Our target is the ATP pyrophosphatase domain of GMP synthase subunit B from Methanococcus maripaludis: FKTEPFIEESIEEIRKQIDNRRTIIALSGGVDSSVAAVLADRAIGDKLLAVYVDTGLMRKNESEEIWKIFKEQMGLNLKIVEAKDIFLKELEGVIDPEEKRKIIGRLFIEVFEKVAEEQGEEVLVQGTIAPDWIESEGQIKTHHNIALPGGMVLDVVEPLRELYKDEVRLLAEALGLPDQIAHR

We start from this 69-residue minibinder: NKRSKRLSRSFQLLFGLFIDMFGGFMNDEQIEQARQKLKDLLKKYIDSGDVKKFFKELFDAFFYLAFFQ

Predicted starting complex, target first:
């Protein structure tokens, strides 16, 4: 596996597939989404919005670490969505643990979808890798879109679809991502 | 059939979104457990096409793996 040829080819393919459209990616600090975000940033620059949703359920200082790595060090166009108050308001008076989980799950997607809608996002980049596919013999050239629960539809681009985790980690190192992301 | 194939792709795209949203809170073993859950849920809901129940059960699995470990 040769990282530099893959990076160059991937940047060209991402740029072609996106076709100068506004693009969003969800980011949690996992190696897959991080590598996908850096590749997309190199391909389309400020047309990429990386979004991290801070629900208040995270480890202490998690959003500060995400900002330091992805905004300050890697230079992504990063938005941290401060959603603690929304989560607290919606969970007020809810006692049943299962009902809490359903509300939390719905809110994650709704917050992300609202950001994408407000910014006019048309494309979603996902850090999907080969093991994430059932029956991985499928074609990656078919146009795919995702319909979010609120009715928004985004075209999907998956630059890592043919890769395995060890290859993604090699890319993370080649792209300059820190060890806490590359080997998390 | 074509409906089942399209539905399977939609379910797998939702899985990819959840990986991006939650994968930073999960180790490789937890992510593999989530993949196995995806396989189980595809079997369970592909014929009915019950997108709402699929979404709910997939999210419950991700939330449990990400925050109850």
């Amino acid at each position: 596996f040769k990282t530099e040829p893959f990076i160059e080819e991937s940047i060209e393919e991402i740029r072609k597939q996106i076709d100068n459209r506004r693009t969003i990616i969800a980011l949690s600090g996992g190696v897959d989404s991080s590598v996908a975000a850096v590749l997309a940033d190199r391909a389309i620059g400020d047309k990429l919005l990386a979004v991290y949703v801070d629900t208040g359920l995270m480890r202490k200082n998690e959003s500060e670490e995400i900002w330091k790595i992805f905004k300050e060090q890697m230079g992504l166009n990063l938005k941290i969505v401060e959603a603690k108050d929304i989560f607290l308001k919606e969970l007020e008076g809810v006692i049943d643990p299962e009902e809490k989980r359903k509300i939390i799950g719905r809110l994650f997607i709704e917050v992300f979808e609202k950001v994408a809608e407000e910014q006019g996002e048309e494309v979603l980049v996902q850090g999907t890798i080969a093991p994430d596919w059932i029956e991985s013999e499928g074609q990656i050239k078919t146009h795919h879109n995702i319909a979010l629960p609120g009715g928004m539809v985004l075209d999907v681009v998956e630059p890592l679809r043919e890769l395995y985790k060890d290859e993604v980690r090699l890319l993370a190192e080649a792209l300059g991502l820190p060890d806490q992301i590359a080997h998390r | 059939n074509k409906r089942s194939k399209r539905l399977s792709r939609s379910f797998q795209l939702l899985f990819g979104l959840f990986i991006d949203m939650f994968g930073g809170f999960m180790n490789d073993e937890q992510i593999e457990q989530a993949r196995q859950k995806l396989k189980d849920l595809l079997k369970k809901y592909i014929d009915s096409g019950d997108v709402k129940k699929f979404f709910k059960e997939l999210f419950d699995a991700f939330f449990y793996l990400a925050f109850f470990q």

Let's look at the site. The binder's first helix runs past the target's Trp133 and His144, across a hydrophobic patch around Ile109, Phe112 and Ile146, to a loop at Ser28. Its second helix lies by Asp132 and Ile134, and its third follows the target helix carrying Arg101 and Gly105. Every structure and binding outcome here is computed, not measured.

We compare each design with the best so far, the reference. Edited residues are always the binder's, and their contact partners the target's.

We begin by changing arginine 35 to methionine. The arginine hydrogen-bonds to the Pro131 backbone and forms a salt bridge with Asp132. What follows for predicted binding is impairment. Methionine rests against Asp132 and Ile134 without those polar bonds, which may be the cost here, though contacts also shift elsewhere.

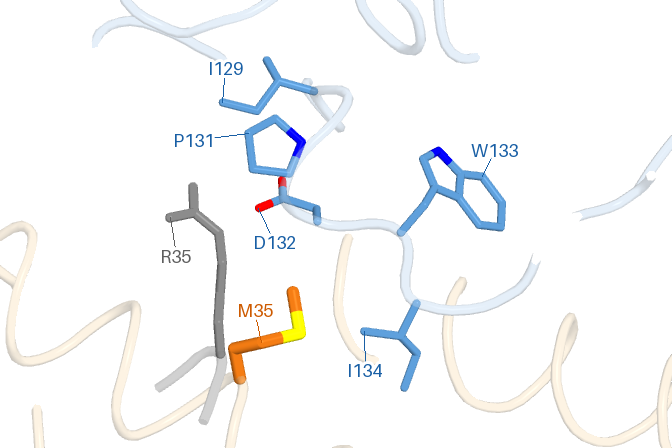
Arginine 35 (old, gray) to methionine (new, orange), with the target's Pro131, Asp132 and Ile134 in blue. Only one of the repeated predictions is pictured each time, with dashes for its possible hydrogen bonds; the description keeps to bonds found in a majority of the models.

Now take arginine 9 to tyrosine. This arginine touches Trp133 and His144 and pairs with Glu158. In the model, the edit seems not to matter for binding. Tyrosine keeps both ring neighbors and hydrogen-bonds to Glu158, probably a fair exchange. We keep arginine.

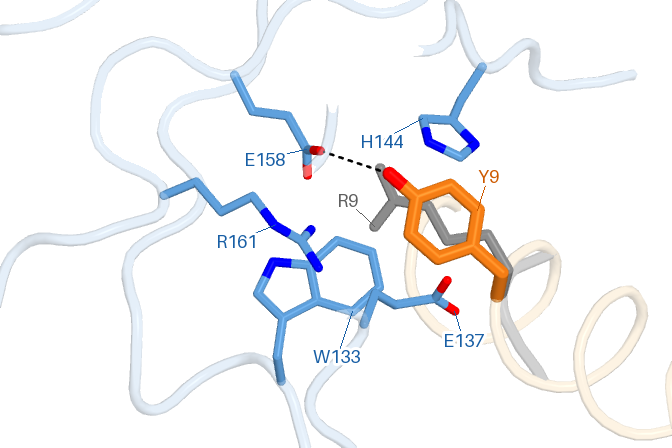
Arginine 9 to tyrosine, beside the target's Trp133, His144 and Glu158.

Next is aspartate 20 to tyrosine. The aspartate nestles among Ala26, Ser33 and Gln126, with hydrogen bonds to Ser28 and Gly127. This variant is expected to bind far more weakly than the reference. It cannot be placed reliably on the target, so we can only suspect that the ring is too bulky.

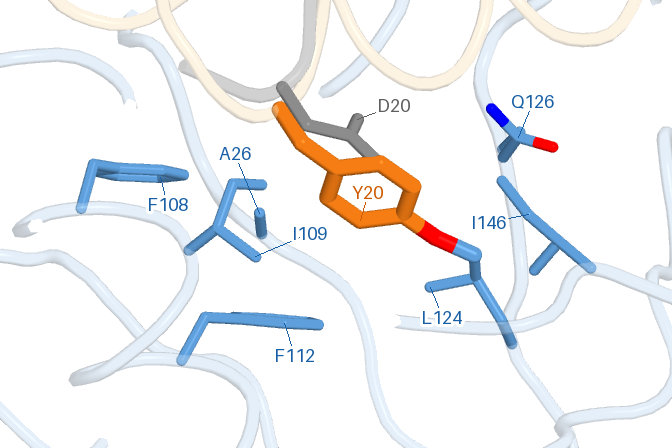
Aspartate 20 to tyrosine, with the old binder laid onto the new pose, near the target's Ala26, Phe112 and Gln126.

Here we pair leucine 14 to isoleucine with phenylalanine 59 to leucine. The old leucine touches Ile146, and the phenylalanine Ile104 and Gly105. With these edits, the modelled interaction is greatly reinforced, and this becomes the reference. Ile14 keeps Ile146, Leu59 meets Gly105 and Ile109, and the binder's Phe63 gains Gly105 and Phe108. The third helix may settle more snugly, but we cannot credit either edit alone.

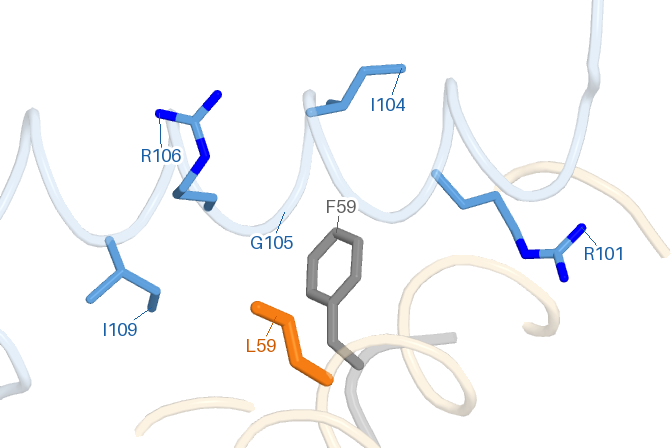
Phenylalanine 59 to leucine, against the target's Ile104, Gly105 and Ile109.

Consider leucine 13 to asparagine, glycine 16 to asparagine and leucine 17 to phenylalanine. Leu13 lies against His144, Asn145 and Val156, Gly16 grazes Gln126 and Thr128, and Leu17 meets Leu124 and Ile146. The computed call: far worse. Phe17 gains hydrophobic neighbors and Asn16 reaches Thr128, but Asn13 retains only His144. Stripping hydrophobic packing from position 13 is one plausible cause.

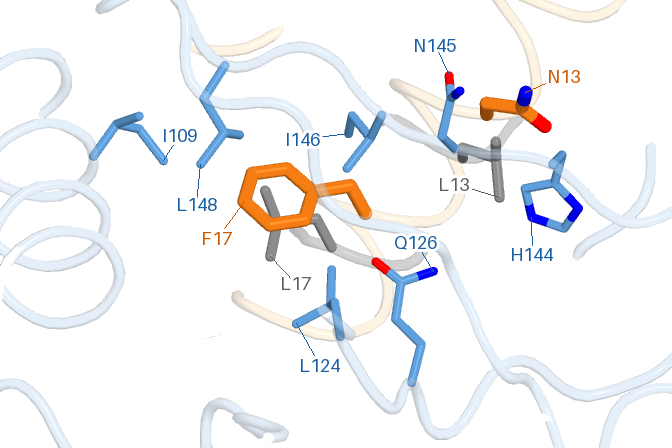
Leucine 17 to phenylalanine and leucine 13 to asparagine, with the target's Leu124, His144 and Ile146.

Now we change methionine 21 to glycine and glycine 24 to glutamate. The methionine covers Ile109 and Phe112, while the Gly24 backbone bonds to Ser28. What follows for predicted binding is severe impairment. No trustworthy arrangement emerges. Emptying a hydrophobic site, loosening the helix or crowding the loop could each contribute.

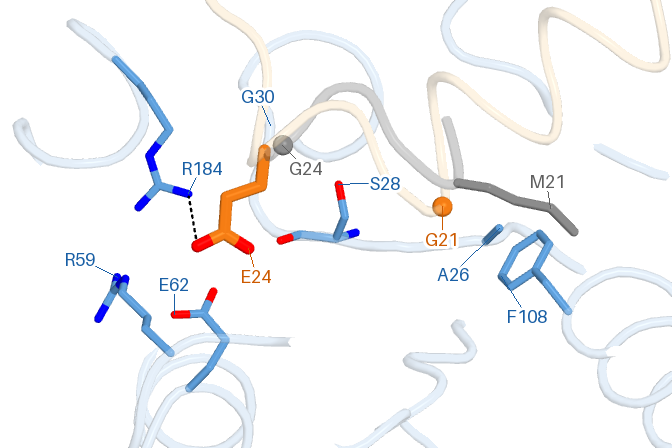
Methionine 21 to glycine and glycine 24 to glutamate, near the target's Ser28, Glu62 and Arg184.

Our next design takes isoleucine 19 to lysine. The isoleucine only brushes Ser28. In the model, this seems to help binding, and we carry it forward. Lys19 forms salt bridges with Asp32 and Asp132 and a hydrogen bond to the Gly127 backbone. An underused position apparently now supplies the charge this acidic spot favors.

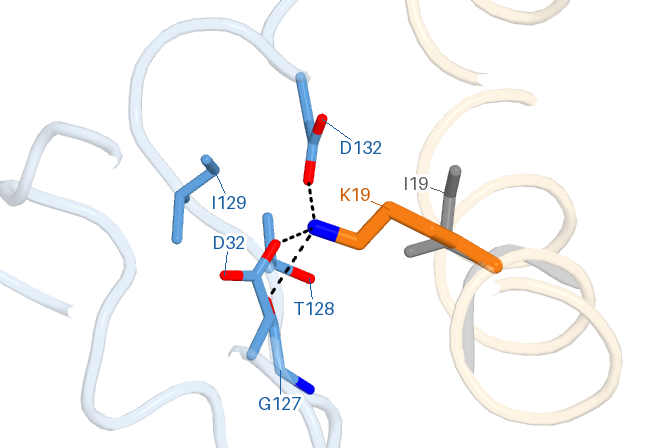
Isoleucine 19 to lysine, with the target's Asp32, Gly127 and Asp132.

Take serine 8 to methionine, isoleucine 31 to glutamate and phenylalanine 67 to tyrosine. Ser8 skims Ile134, Ile31 skims Lys165, and Phe67 leans on Phe108. The prediction is probably weaker binding than the reference. Met8 stays peripheral and Tyr67 moves to Leu57. Glu31 pairs with Lys165 but approaches Asp32 and Asp132, where repulsion may outweigh that gain.

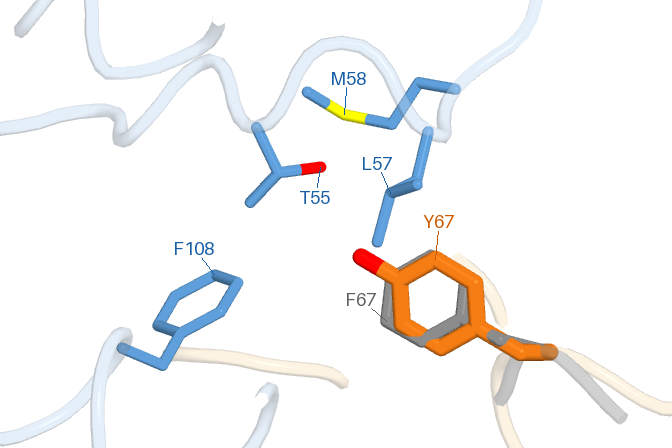
Phenylalanine 67 to tyrosine, near the target's Leu57 and Phe108.

Next come leucine 13 to asparagine, arginine 35 to glutamate and tyrosine 64 to glutamate. Leu13 touches His144, Ile146 and Val156, Arg35 pairs with Asp132, and Tyr64 rests on Arg101. With these edits, the modelled interaction is badly undermined. Glu64 gains a salt bridge to Arg101, but Asn13 packs less extensively and Glu35 faces the like charge of Asp132. Either could contribute.

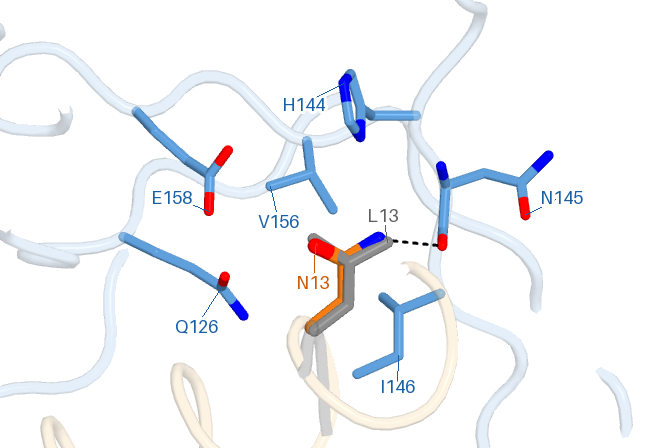
Leucine 13 to asparagine, among the target's Gln126, Asn145 and Val156.

Now we combine leucine 13 to histidine with phenylalanine 55 to valine. Leu13 has the neighbors we just met, and Phe55 covers Ile109 and Pro149. The computed call: worse. Histidine preserves leucine's contacts, whereas valine hardly reaches Pro149 and loses Ile109. That suggests the missing ring, without isolating it.

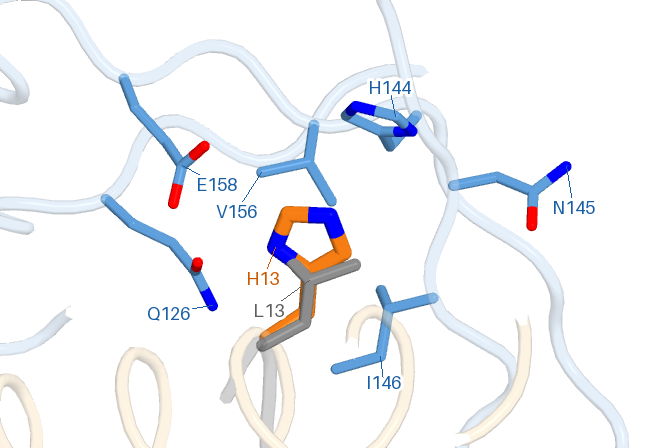
Leucine 13 to histidine, beside the target's His144, Ile146 and Val156.

Here we change serine 10 to glutamine, leucine 17 to phenylalanine and phenylalanine 63 to valine. Ser10 has no lasting partner, Leu17 touches Phe112, Leu124 and Ile146, and Phe63 meets Leu57, Ile104, Gly105 and Phe108. What follows for predicted binding is enhancement, so all three edits join the reference. Gln10 remains unengaged, Val63 sits against Arg101 and Ile104, and Phe17 adds Ile109 and Leu148. Fuller packing at 17 is a likely contributor, which would put the earlier loss with Phe17 down to the accompanying asparagines.

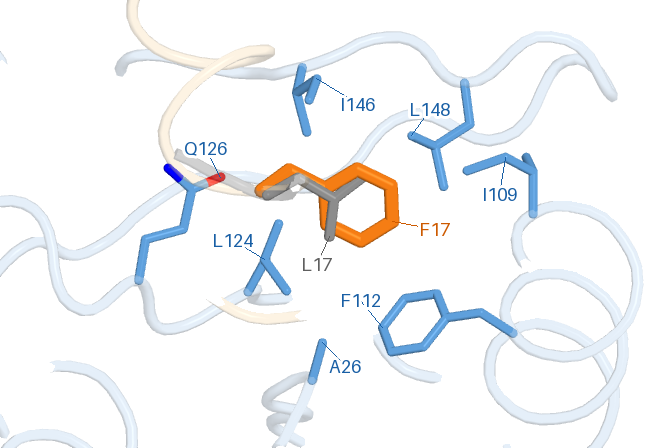
Leucine 17 to phenylalanine, among the target's Ile109, Phe112, Leu124, Ile146 and Leu148.

Consider aspartate 20 to glutamate, methionine 21 to leucine and arginine 35 to glutamate. Asp20 bonds to Ser28 and Gly127, Met21 spans Ala26, Phe108, Ile109 and Phe112, and Arg35 pairs with Asp132. In the model, the combination seems not to matter for binding, and the reference stays. Glu20 keeps a backbone bond to Ser28, Leu21 touches only Ala26, and Glu35 turns to Trp133. New hydrogen bonds from the binder's Gln12 may compensate, but the contacts don't fully explain this tolerance.

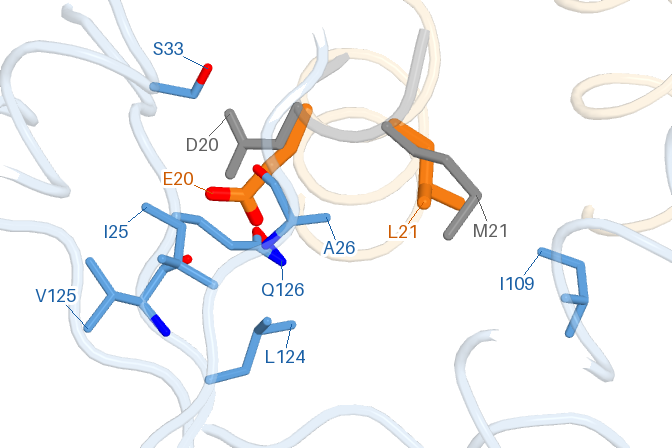
Aspartate 20 to glutamate and methionine 21 to leucine, near the target's Ile25, Ala26 and Ser33.

Next is aspartate 28 to tryptophan. The aspartate forms salt bridges with Lys165 and Arg169. This variant is expected to bind on par with the reference, which we retain. Tryptophan lies along Lys165, so either packing replaces the charge pairs or they contribute little.

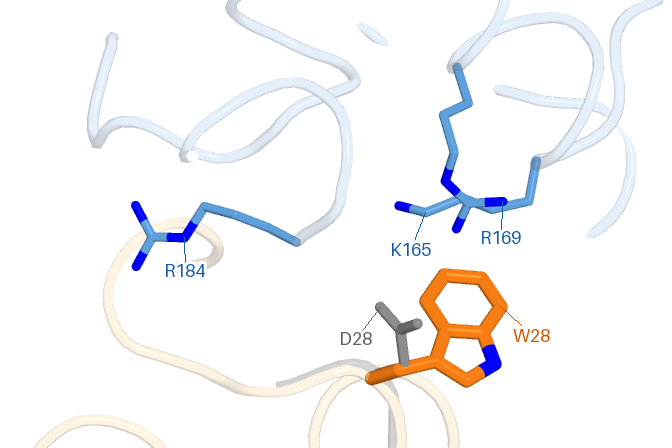
Aspartate 28 to tryptophan, by the target's Lys165 and Arg169.

Take glycine 24 to aspartate, leucine 59 to tryptophan and phenylalanine 67 to tryptophan. The Gly24 backbone bonds to Ser28 and Arg184, Leu59 meets Gly105 and Ile109, and Phe67 touches Leu57, Ile104 and Phe108. With these edits, the modelled interaction is severely undermined. Asp24 pairs with Arg184 but nears Glu62, Trp59 loses Ile109, and Trp67 loses Phe108. The binder's first helix also sheds some packing, so repulsion or bulk may be displacing it.

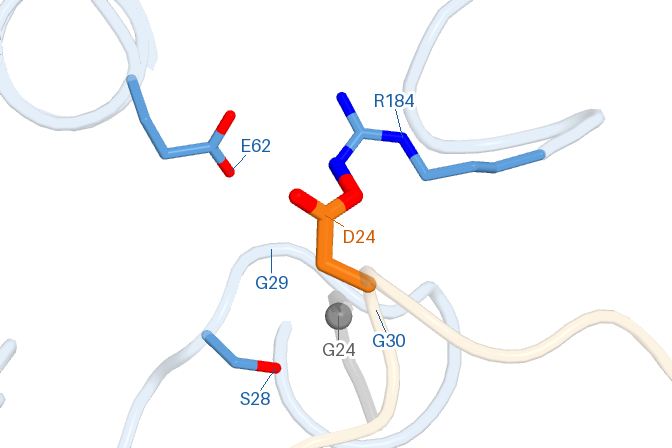
Glycine 24 to aspartate, with the target's Ser28, Glu62 and Arg184.

Now we try leucine 13 to tyrosine. Here the leucine touches Val156 and bonds through its backbone to Gln126. The computed call: no real difference, so leucine stays. Tyrosine keeps both partners and adds others, including His144, Ile146 and Glu158. Evidently a ring fits, but extra contacts need not bring a benefit.

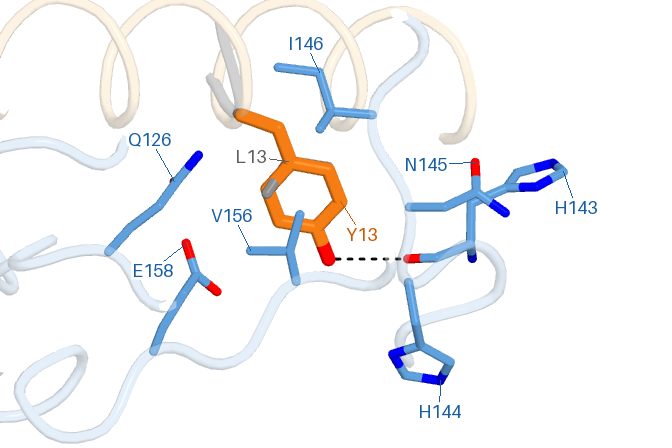
Leucine 13 to tyrosine, among the target's His144, Ile146, Val156 and Glu158.

Our best design overall carries Gln10, Ile14, Phe17, Lys19, Leu59 and Val63. Its interface is confidently modelled, and it is predicted to bind far better than the start: NKRSKRLSRQFQLIFGFFKDMFGGFMNDEQIEQARQKLKDLLKKYIDSGDVKKFFKELLDAFVYLAFFQ

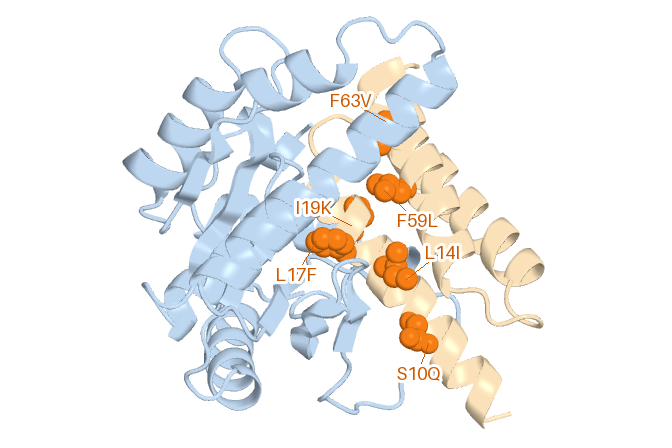
The final complex, with the target pale blue, the binder pale orange and side chains that differ from the start as orange spheres.

So what does this target want? On the binder's first helix, the predictions favor hydrophobic side chains at 13, 14, 17 and 21, and lysine at 19 between the target's Asp32 and Asp132, the only gain traced to a single edit. They favor aspartate at 20, with glutamate tolerated in combination, and keeping glycine at 24. Arginine at 35 beats methionine, though it is not indispensable. On the third helix, they favor phenylalanine at 55 and modest aliphatic residues at 59 and 63, judging from combined edits. Positions 9 and 28 allow some freedom.

The predictions argue against tyrosine at 20. More tentatively, because the edits come in groups, they disfavor asparagine at 13, glycine at 21, acids at 24 and 31, and tryptophans at 59 and 67.